The target is the divalent-cation tolerance protein CutA from Thermodesulfobacteriota: MCGGVIMNKYIQVVTTFEKYEEAKKVAEQLVAARLTACVQIVPNCHSVYRWQGKVESAHEIVCTMKSRLDLFPRLCEAITSMHSYEVPEIVATEIIDASPEYLNWLDRELLPQQDD

The starting design is a 67-residue minibinder: QNEELEEELEQILFEIFLEILRAIKKRLGGGKDRRGSRKSREAFNEEFDEIRDAYLEAREEIREAFQ

Backbone model:
């Protein structure tokens, strides 16, 4: 984009946990800290992945959350700090668009953007 | 207004909470698995509950002081 207008980039972040209660505790802290506006906690995920040259599987709880790209370093650090895994999945994808009223709500609930 | 100071204090408290958790995790870590050992995860989650409870109590005291 050109023309001197800087648009916020919103993101959806995914992480996973071993147990529902862990996911719930972390989600509550992240929302309270305003690093994400909402977390959806989805139980009953079967993860299949490679580890040490083998294919393994585990039962996991998926958390998806809505935030803003400028908050991702702080969000990622908070998730890492609160997560019981050694190497948790923390992946962001860009939200290309959303309804205007939803975006207004996200902006109100997330930490203010800092001037650079 | 006191609202800005209250928010700053709560953010500082949250950062302290995260620092404590990072220190605990470093002390307990060292698993070979991406998820760490079951023993380490269970110990971390127990300490998390204790530190979170203390953090939430401190946060409530900040809020009451600014009423």
């Amino acid at each position: 984009m050109c023309g001197g207008v800087i648009m916020n980039k919103y993101i959806q972040v995914v992480t996973t946990f071993e147990k529902y209660e862990e996911a719930k505790k972390v989600a509550e802290q992240l929302v309270a800290a305003r690093l994400t506006a909402c977390v959806q906690i989805v139980p009953n995920c079967h993860s299949v992945y490679r580890w040490q040259g083998k294919v393994e599987s585990a039962h996991e709880i998926v958390c998806t959350m809505k935030s803003r790209l400028d908050l991702f370093p702080r969000l990622c650090e908070a998730i890492t700090s609160m997560h019981s895994y050694e190497v948790p999945e923390i992946v962001a994808t860009e939200i290309i668009d959303a309804s205007p009223e939803y975006l207004n709500w996200l902006d109100r609930e997330l930490l203010p953007q800092q001037d650079d | 207004q006191n609202e800005e100071l209250e928010e700053e204090l709560e953010q500082i408290l949250f950062e302290i909470f995260l620092e404590i958790l990072r220190a605990i995790k470093k002390r307990l870590g060292g698993g070979k698995d991406r998820r760490g050992s079951r023993k380490s995860r269970e110990a971390f989650n127990e300490e998390f509950d204790e530190i979170r409870d203390a953090y939430l109590e401190a946060r409530e005291e900040i809020r009451e002081a600014f009423q």

The site on the target has a helical part, where nonpolar residues such as Ala33, Leu35, Ala78 and Met82 lie among charged and polar ones such as Glu22, Lys25, Gln29 and Glu77. It continues into loops bearing Glu18 and the stretch from His83 to Glu89, and onto a strand bearing Trp51. The binder meets this surface with two helices and the loop that joins them. All structures and binding outcomes here are computed, not measured. Each variant is made from the running best, which is initially the starting design, and is compared with it.

R41E, in the binder's second helix, likely gives a poorer binder than the running best. Arg41 forms a salt bridge with target Glu18 and packs against target Ser84 and Tyr85. Glutamate keeps the packing but sets one negative charge beside another. Binder Arg38 takes over the pairing with Glu18, apparently without making up the difference, and binder Arg34 loses its backbone hydrogen bonds to the target.

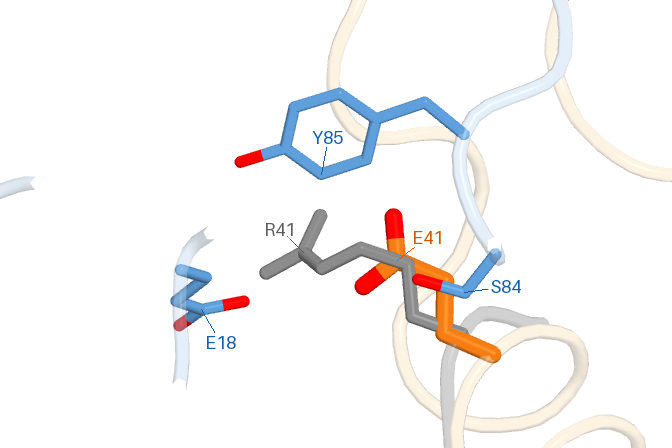
R41E is shown with target Glu18, Ser84 and Tyr85, with the old side chain in gray, the new one in orange and the target's residues in blue. Only one of the repeated predictions is pictured each time, with dashes for its possible hydrogen bonds; the text counts only contacts that most of the models share.

After R34M, the binder is predicted to match the running best in affinity. Arg34, in the binder's loop, packs against target Trp51 and Val87, forms a salt bridge with target Glu60, and hydrogen-bonds backbone to backbone with target Glu86 and Val87. Methionine gives up only the salt bridge, which suggests that the main chain and a long aliphatic side chain matter more here than the charge.

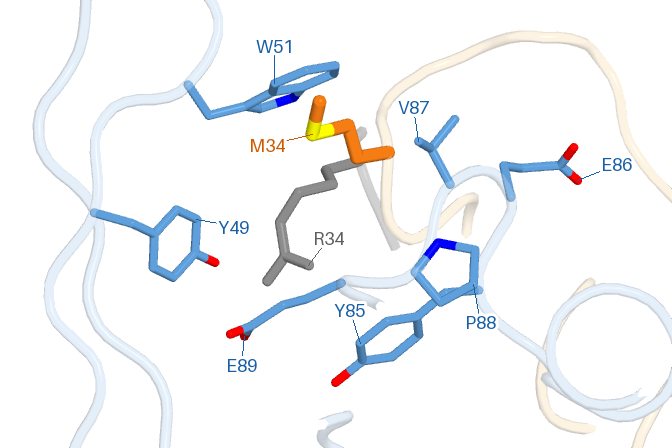
R34M is shown with target Tyr49, Trp51 and Tyr85 through Glu89.

The F48D substitution reduces predicted affinity for the target. Phe48, in the second helix, rests against target Met82 and Lys25, whose long hydrocarbon stem suits an aromatic ring. Aspartate forms a salt bridge with that lysine but packs against neither residue. An ion pair that must compete with water seems a poor exchange for buried nonpolar surface.

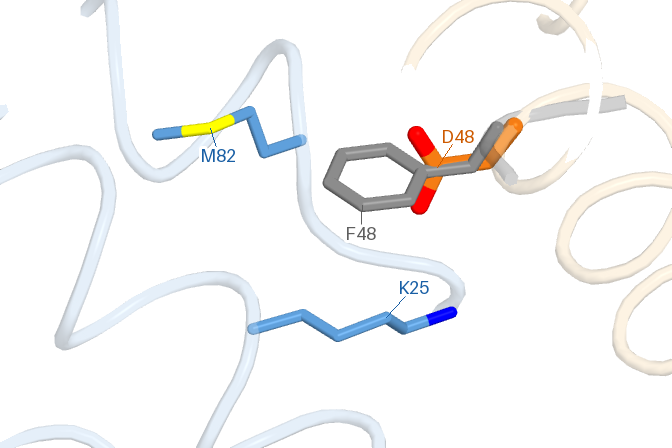
F48D is shown with target Lys25 and Met82.

In terms of binding the target, R35K is expected to leave the binder on par with the running best. Arg35, in the loop, lies against target Tyr85, and lysine does the same. Both side chains are long, flexible and positively charged, and either can lie along an aromatic ring.

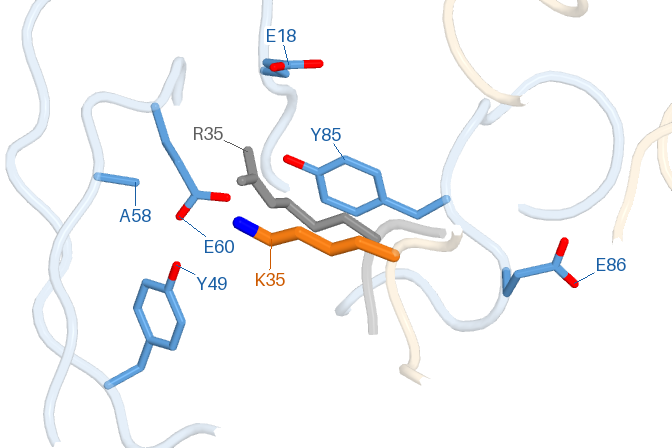
R35K is shown with target Tyr85 and surrounding residues, including Glu18 and Glu86.

For N45K, the computed effect on binding is flat. Asn45, in the second helix, only grazes target Glu22 and Ser84. Lysine reaches farther, packing against Ser84 and forming salt bridges with target Glu18 and Glu22, while binder Arg52 picks up a salt bridge with target Glu28. The contacts alone do not explain why these additions bring no gain.

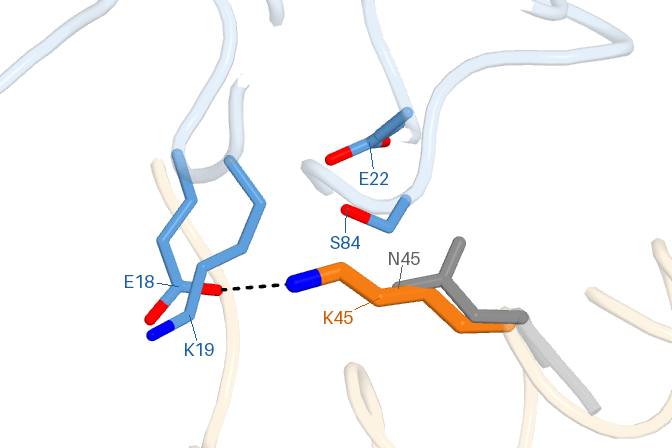
N45K is shown with target Glu18, Lys19, Glu22 and Ser84.

R35N likely makes a weaker binder than the running best. The short, neutral asparagine lies against target Trp51 instead of Tyr85, and the neighboring binder Arg34 loses its backbone hydrogen bonds to target Glu86 and Val87. Since lysine is tolerated here, a long, basic side chain on Tyr85 may help hold the binder's loop in register.

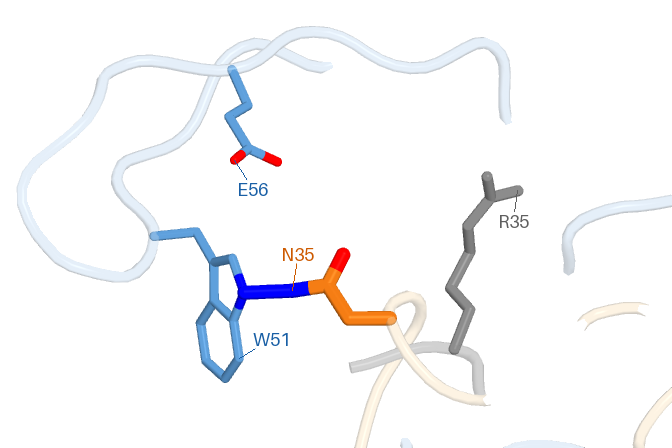
R35N is shown with target Trp51 and Glu56, with the old binder laid onto the new pose.

After L56A, the binder should show parity in modelled affinity with the running best. Leu56, in the second helix, merely brushes target Gln29, and alanine makes no lasting contact with the target. A side chain this peripheral probably has little to lose by being shortened.

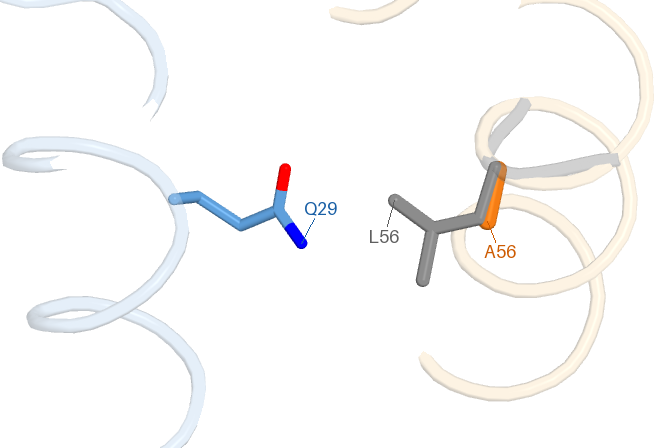
L56A is shown with target Gln29.

The K25Y substitution sharply reduces predicted affinity for the target. Binder Lys25, in the first helix, hydrogen-bonds to the backbone of target Thr80, His83 and Tyr85, where a target helix ends and turns into a loop. An ammonium group is well suited to the carbonyl oxygens exposed at such a site, and a bulky, uncharged tyrosine cannot serve them in the same way. The variant cannot be placed reliably on the target, so its contacts are unknown, but the loss of this anchor is a plausible cause.

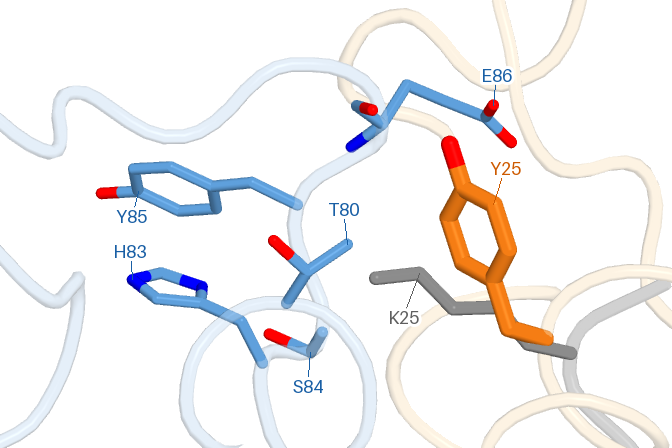
K25Y is shown with target Thr80 and His83 through Glu86, with the variant laid onto the earlier design's pose.

For binding the target, F14L presumably makes the binder inferior to the running best. Phe14, in the first helix, covers a nonpolar patch formed by target Ala33, Leu35 and Ala78. Leucine retains only the contact with Ala33. Hydrophobic character alone therefore seems insufficient, and the patch appears to need the breadth of the ring.

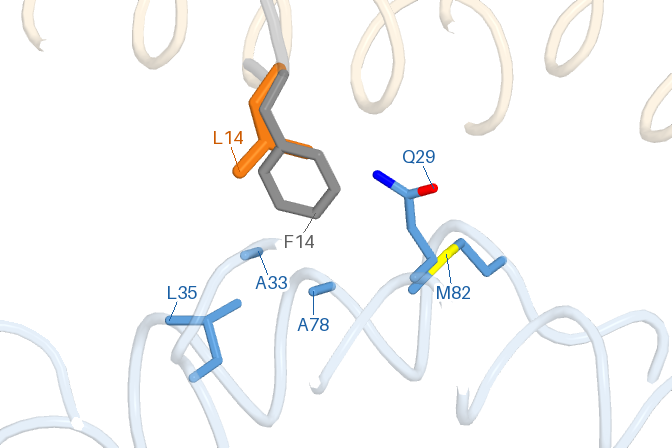
F14L is shown with target Gln29, Ala33, Leu35, Ala78 and Met82.

The computed outcome of R41T is negative for binding. Threonine still touches target Ser84, but it loses arginine's packing on Tyr85 and its salt bridge with Glu18. New salt bridges from the binder's loop to target Glu56 and Glu89 do not offset this. A neutral residue and an acidic one both fare worse at position 41, which suggests that the pairing with Glu18 is valuable in itself, beyond the avoidance of repulsion.

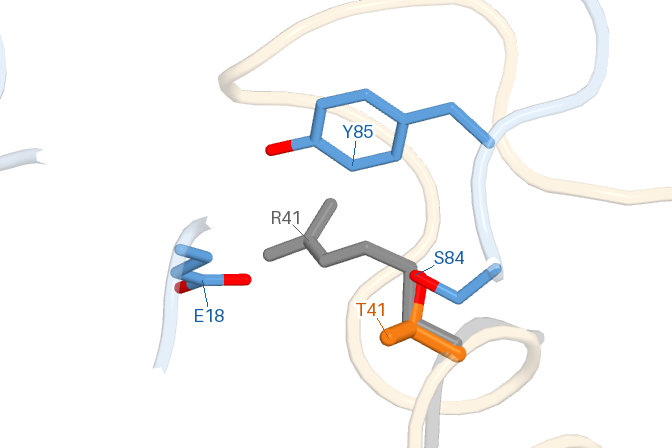
R41T is shown with target Glu18, Ser84 and Tyr85.

Q11E likely yields a binder about as good as the running best. Gln11, in the first helix, makes glancing contact with target Arg74 and Leu111, and glutamate only skims Arg74. Opposite charges are now near each other but form no salt bridge, which may be why the substitution has little effect.

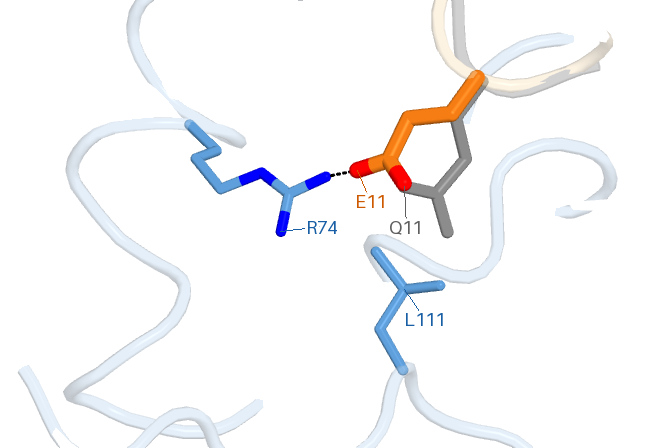
Q11E is shown with target Arg74 and Leu111.

After N45R, the binder is predicted to gain affinity over the running best. Where asparagine hardly reaches the target, arginine forms salt bridges with target Glu18 and Glu22, packs against Lys19 and Glu22, and hydrogen-bonds to Ser84. Farther along the helix, binder Arg52 pairs with target Glu28 and binder Tyr55 meets target Gln29. N45K makes the same salt bridges without a gain, so the advantage probably lies in the additional packing and hydrogen bonding of the broad guanidinium group. N45R is carried forward into the new running best.

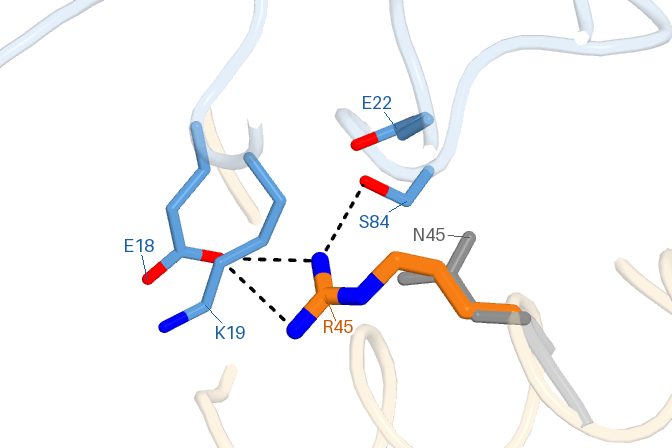
N45R is shown with target Glu18, Lys19, Glu22 and Ser84.

The G29A substitution is neutral with respect to predicted affinity. Gly29, in the binder's loop, scarcely touches target Glu86, and the same holds for alanine. The added methyl group seems neither to find a partner nor to disturb the loop.

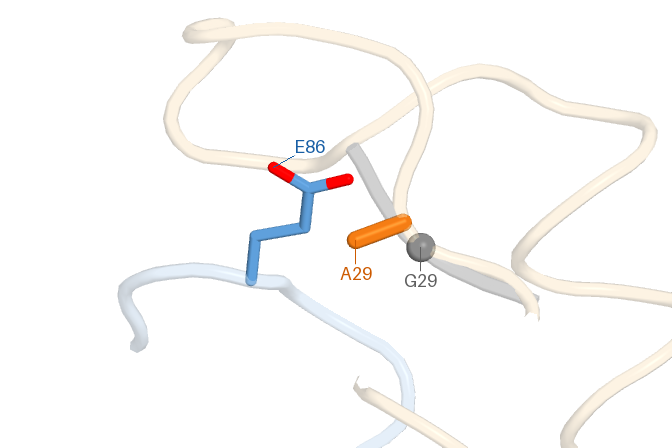
G29A is shown with target Glu86.

R35K, now tested alongside Arg45, presumably leaves the binder on par with the running best in binding the target. In this background binder Arg35 forms a salt bridge with target Glu18 as well as lying against Tyr85. Lysine keeps only the packing. The lost bridge may be redundant, since binder Arg41 and Arg45 also engage Glu18.

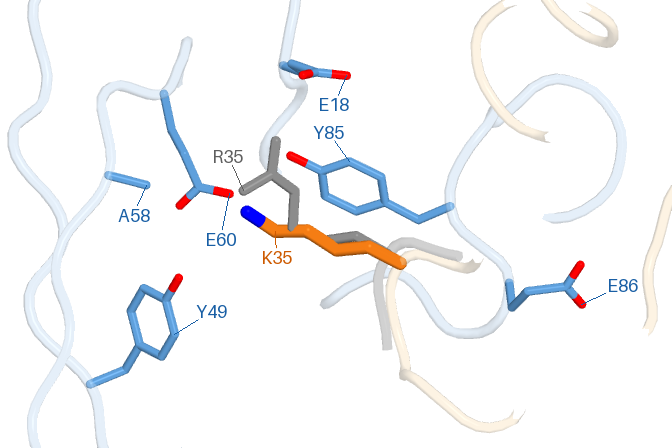
R35K in the N45R background is shown with target Glu18, Tyr85 and surrounding residues.

For F17L, the computed outcome against the running best is flat for binding. Phe17, in the first helix, packs against target Met82, whereas leucine loses that contact and only brushes target Gln29. Binder Phe48 gains contact with target Val26, and binder Leu21, Phe44 and Phe48 still surround Met82. This overlap may explain why the ring is dispensable at position 17, unlike the one at position 14.

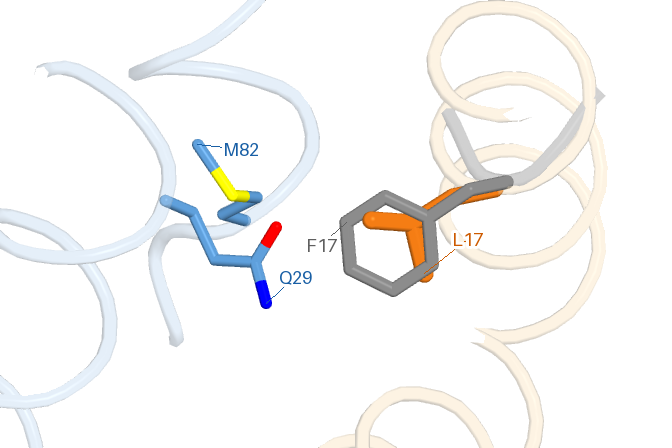
F17L is shown with target Gln29 and Met82.

R52L likely gives a better binder than the running best. Arg52, in the second helix, packs against target Lys25 and Gln29 and forms a salt bridge with target Glu28. Leucine keeps the packing and gives up the bridge. Binder Arg59 now hydrogen-bonds to Gln29, while binder Tyr55 loses its contact there. A reasonable inference is that leucine covers the hydrocarbon parts of these target side chains without placing a positive charge beside the lysine. R52L is carried forward.

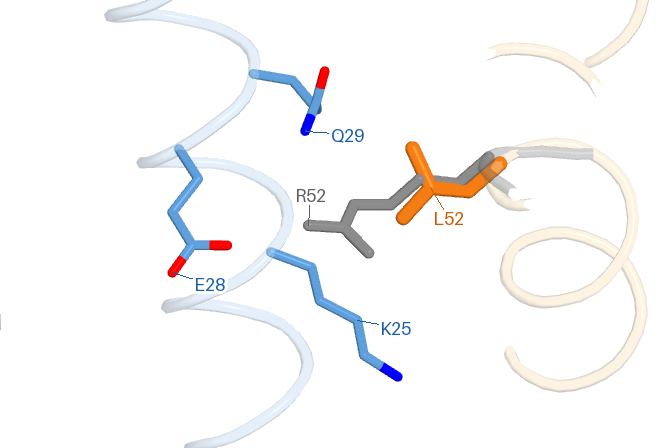
R52L is shown with target Lys25, Glu28 and Gln29.

The best design overall is N45R/R52L, which has a confidently modelled interface and is predicted to bind better than the starting design: QNEELEEELEQILFEIFLEILRAIKKRLGGGKDRRGSRKSREAFREEFDEILDAYLEAREEIREAFQ

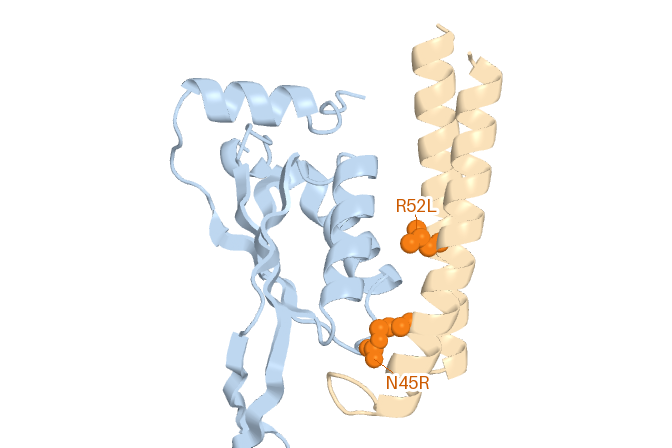
The whole final complex is shown with the target in pale blue, the binder in pale orange and the side chains that differ from the start as orange spheres.

Against this target, the predictions favor a lysine at binder position 25, hydrogen-bonded to the target backbone at Thr80, His83 and Tyr85; replacing it with tyrosine causes the largest predicted loss. They favor large nonpolar side chains on the helical surface, with binder Phe14 over target Ala33, Leu35 and Ala78, and binder Phe48 against target Lys25 and Met82. Binder Leu18, Leu21 and Phe44 add to this packing, although they are untested. Leucine is preferred to arginine at position 52, beside target Lys25 and Gln29.

Near target Glu18, Glu22 and Ser84, the predictions favor arginines at binder positions 41 and 45, where they combine charge pairing with packing. In the binder's loop they favor a long, basic residue at position 35 against target Tyr85, and a position 34 whose backbone stays paired with target Glu86 and Val87. Positions 11, 17, 29 and 56 tolerate the substitutions tried. The changes to avoid are an acidic or short residue at 41, a short neutral one at 35, a smaller side chain at 14, a bulky aromatic at 25, and the exchange of nonpolar packing for a salt bridge at 48.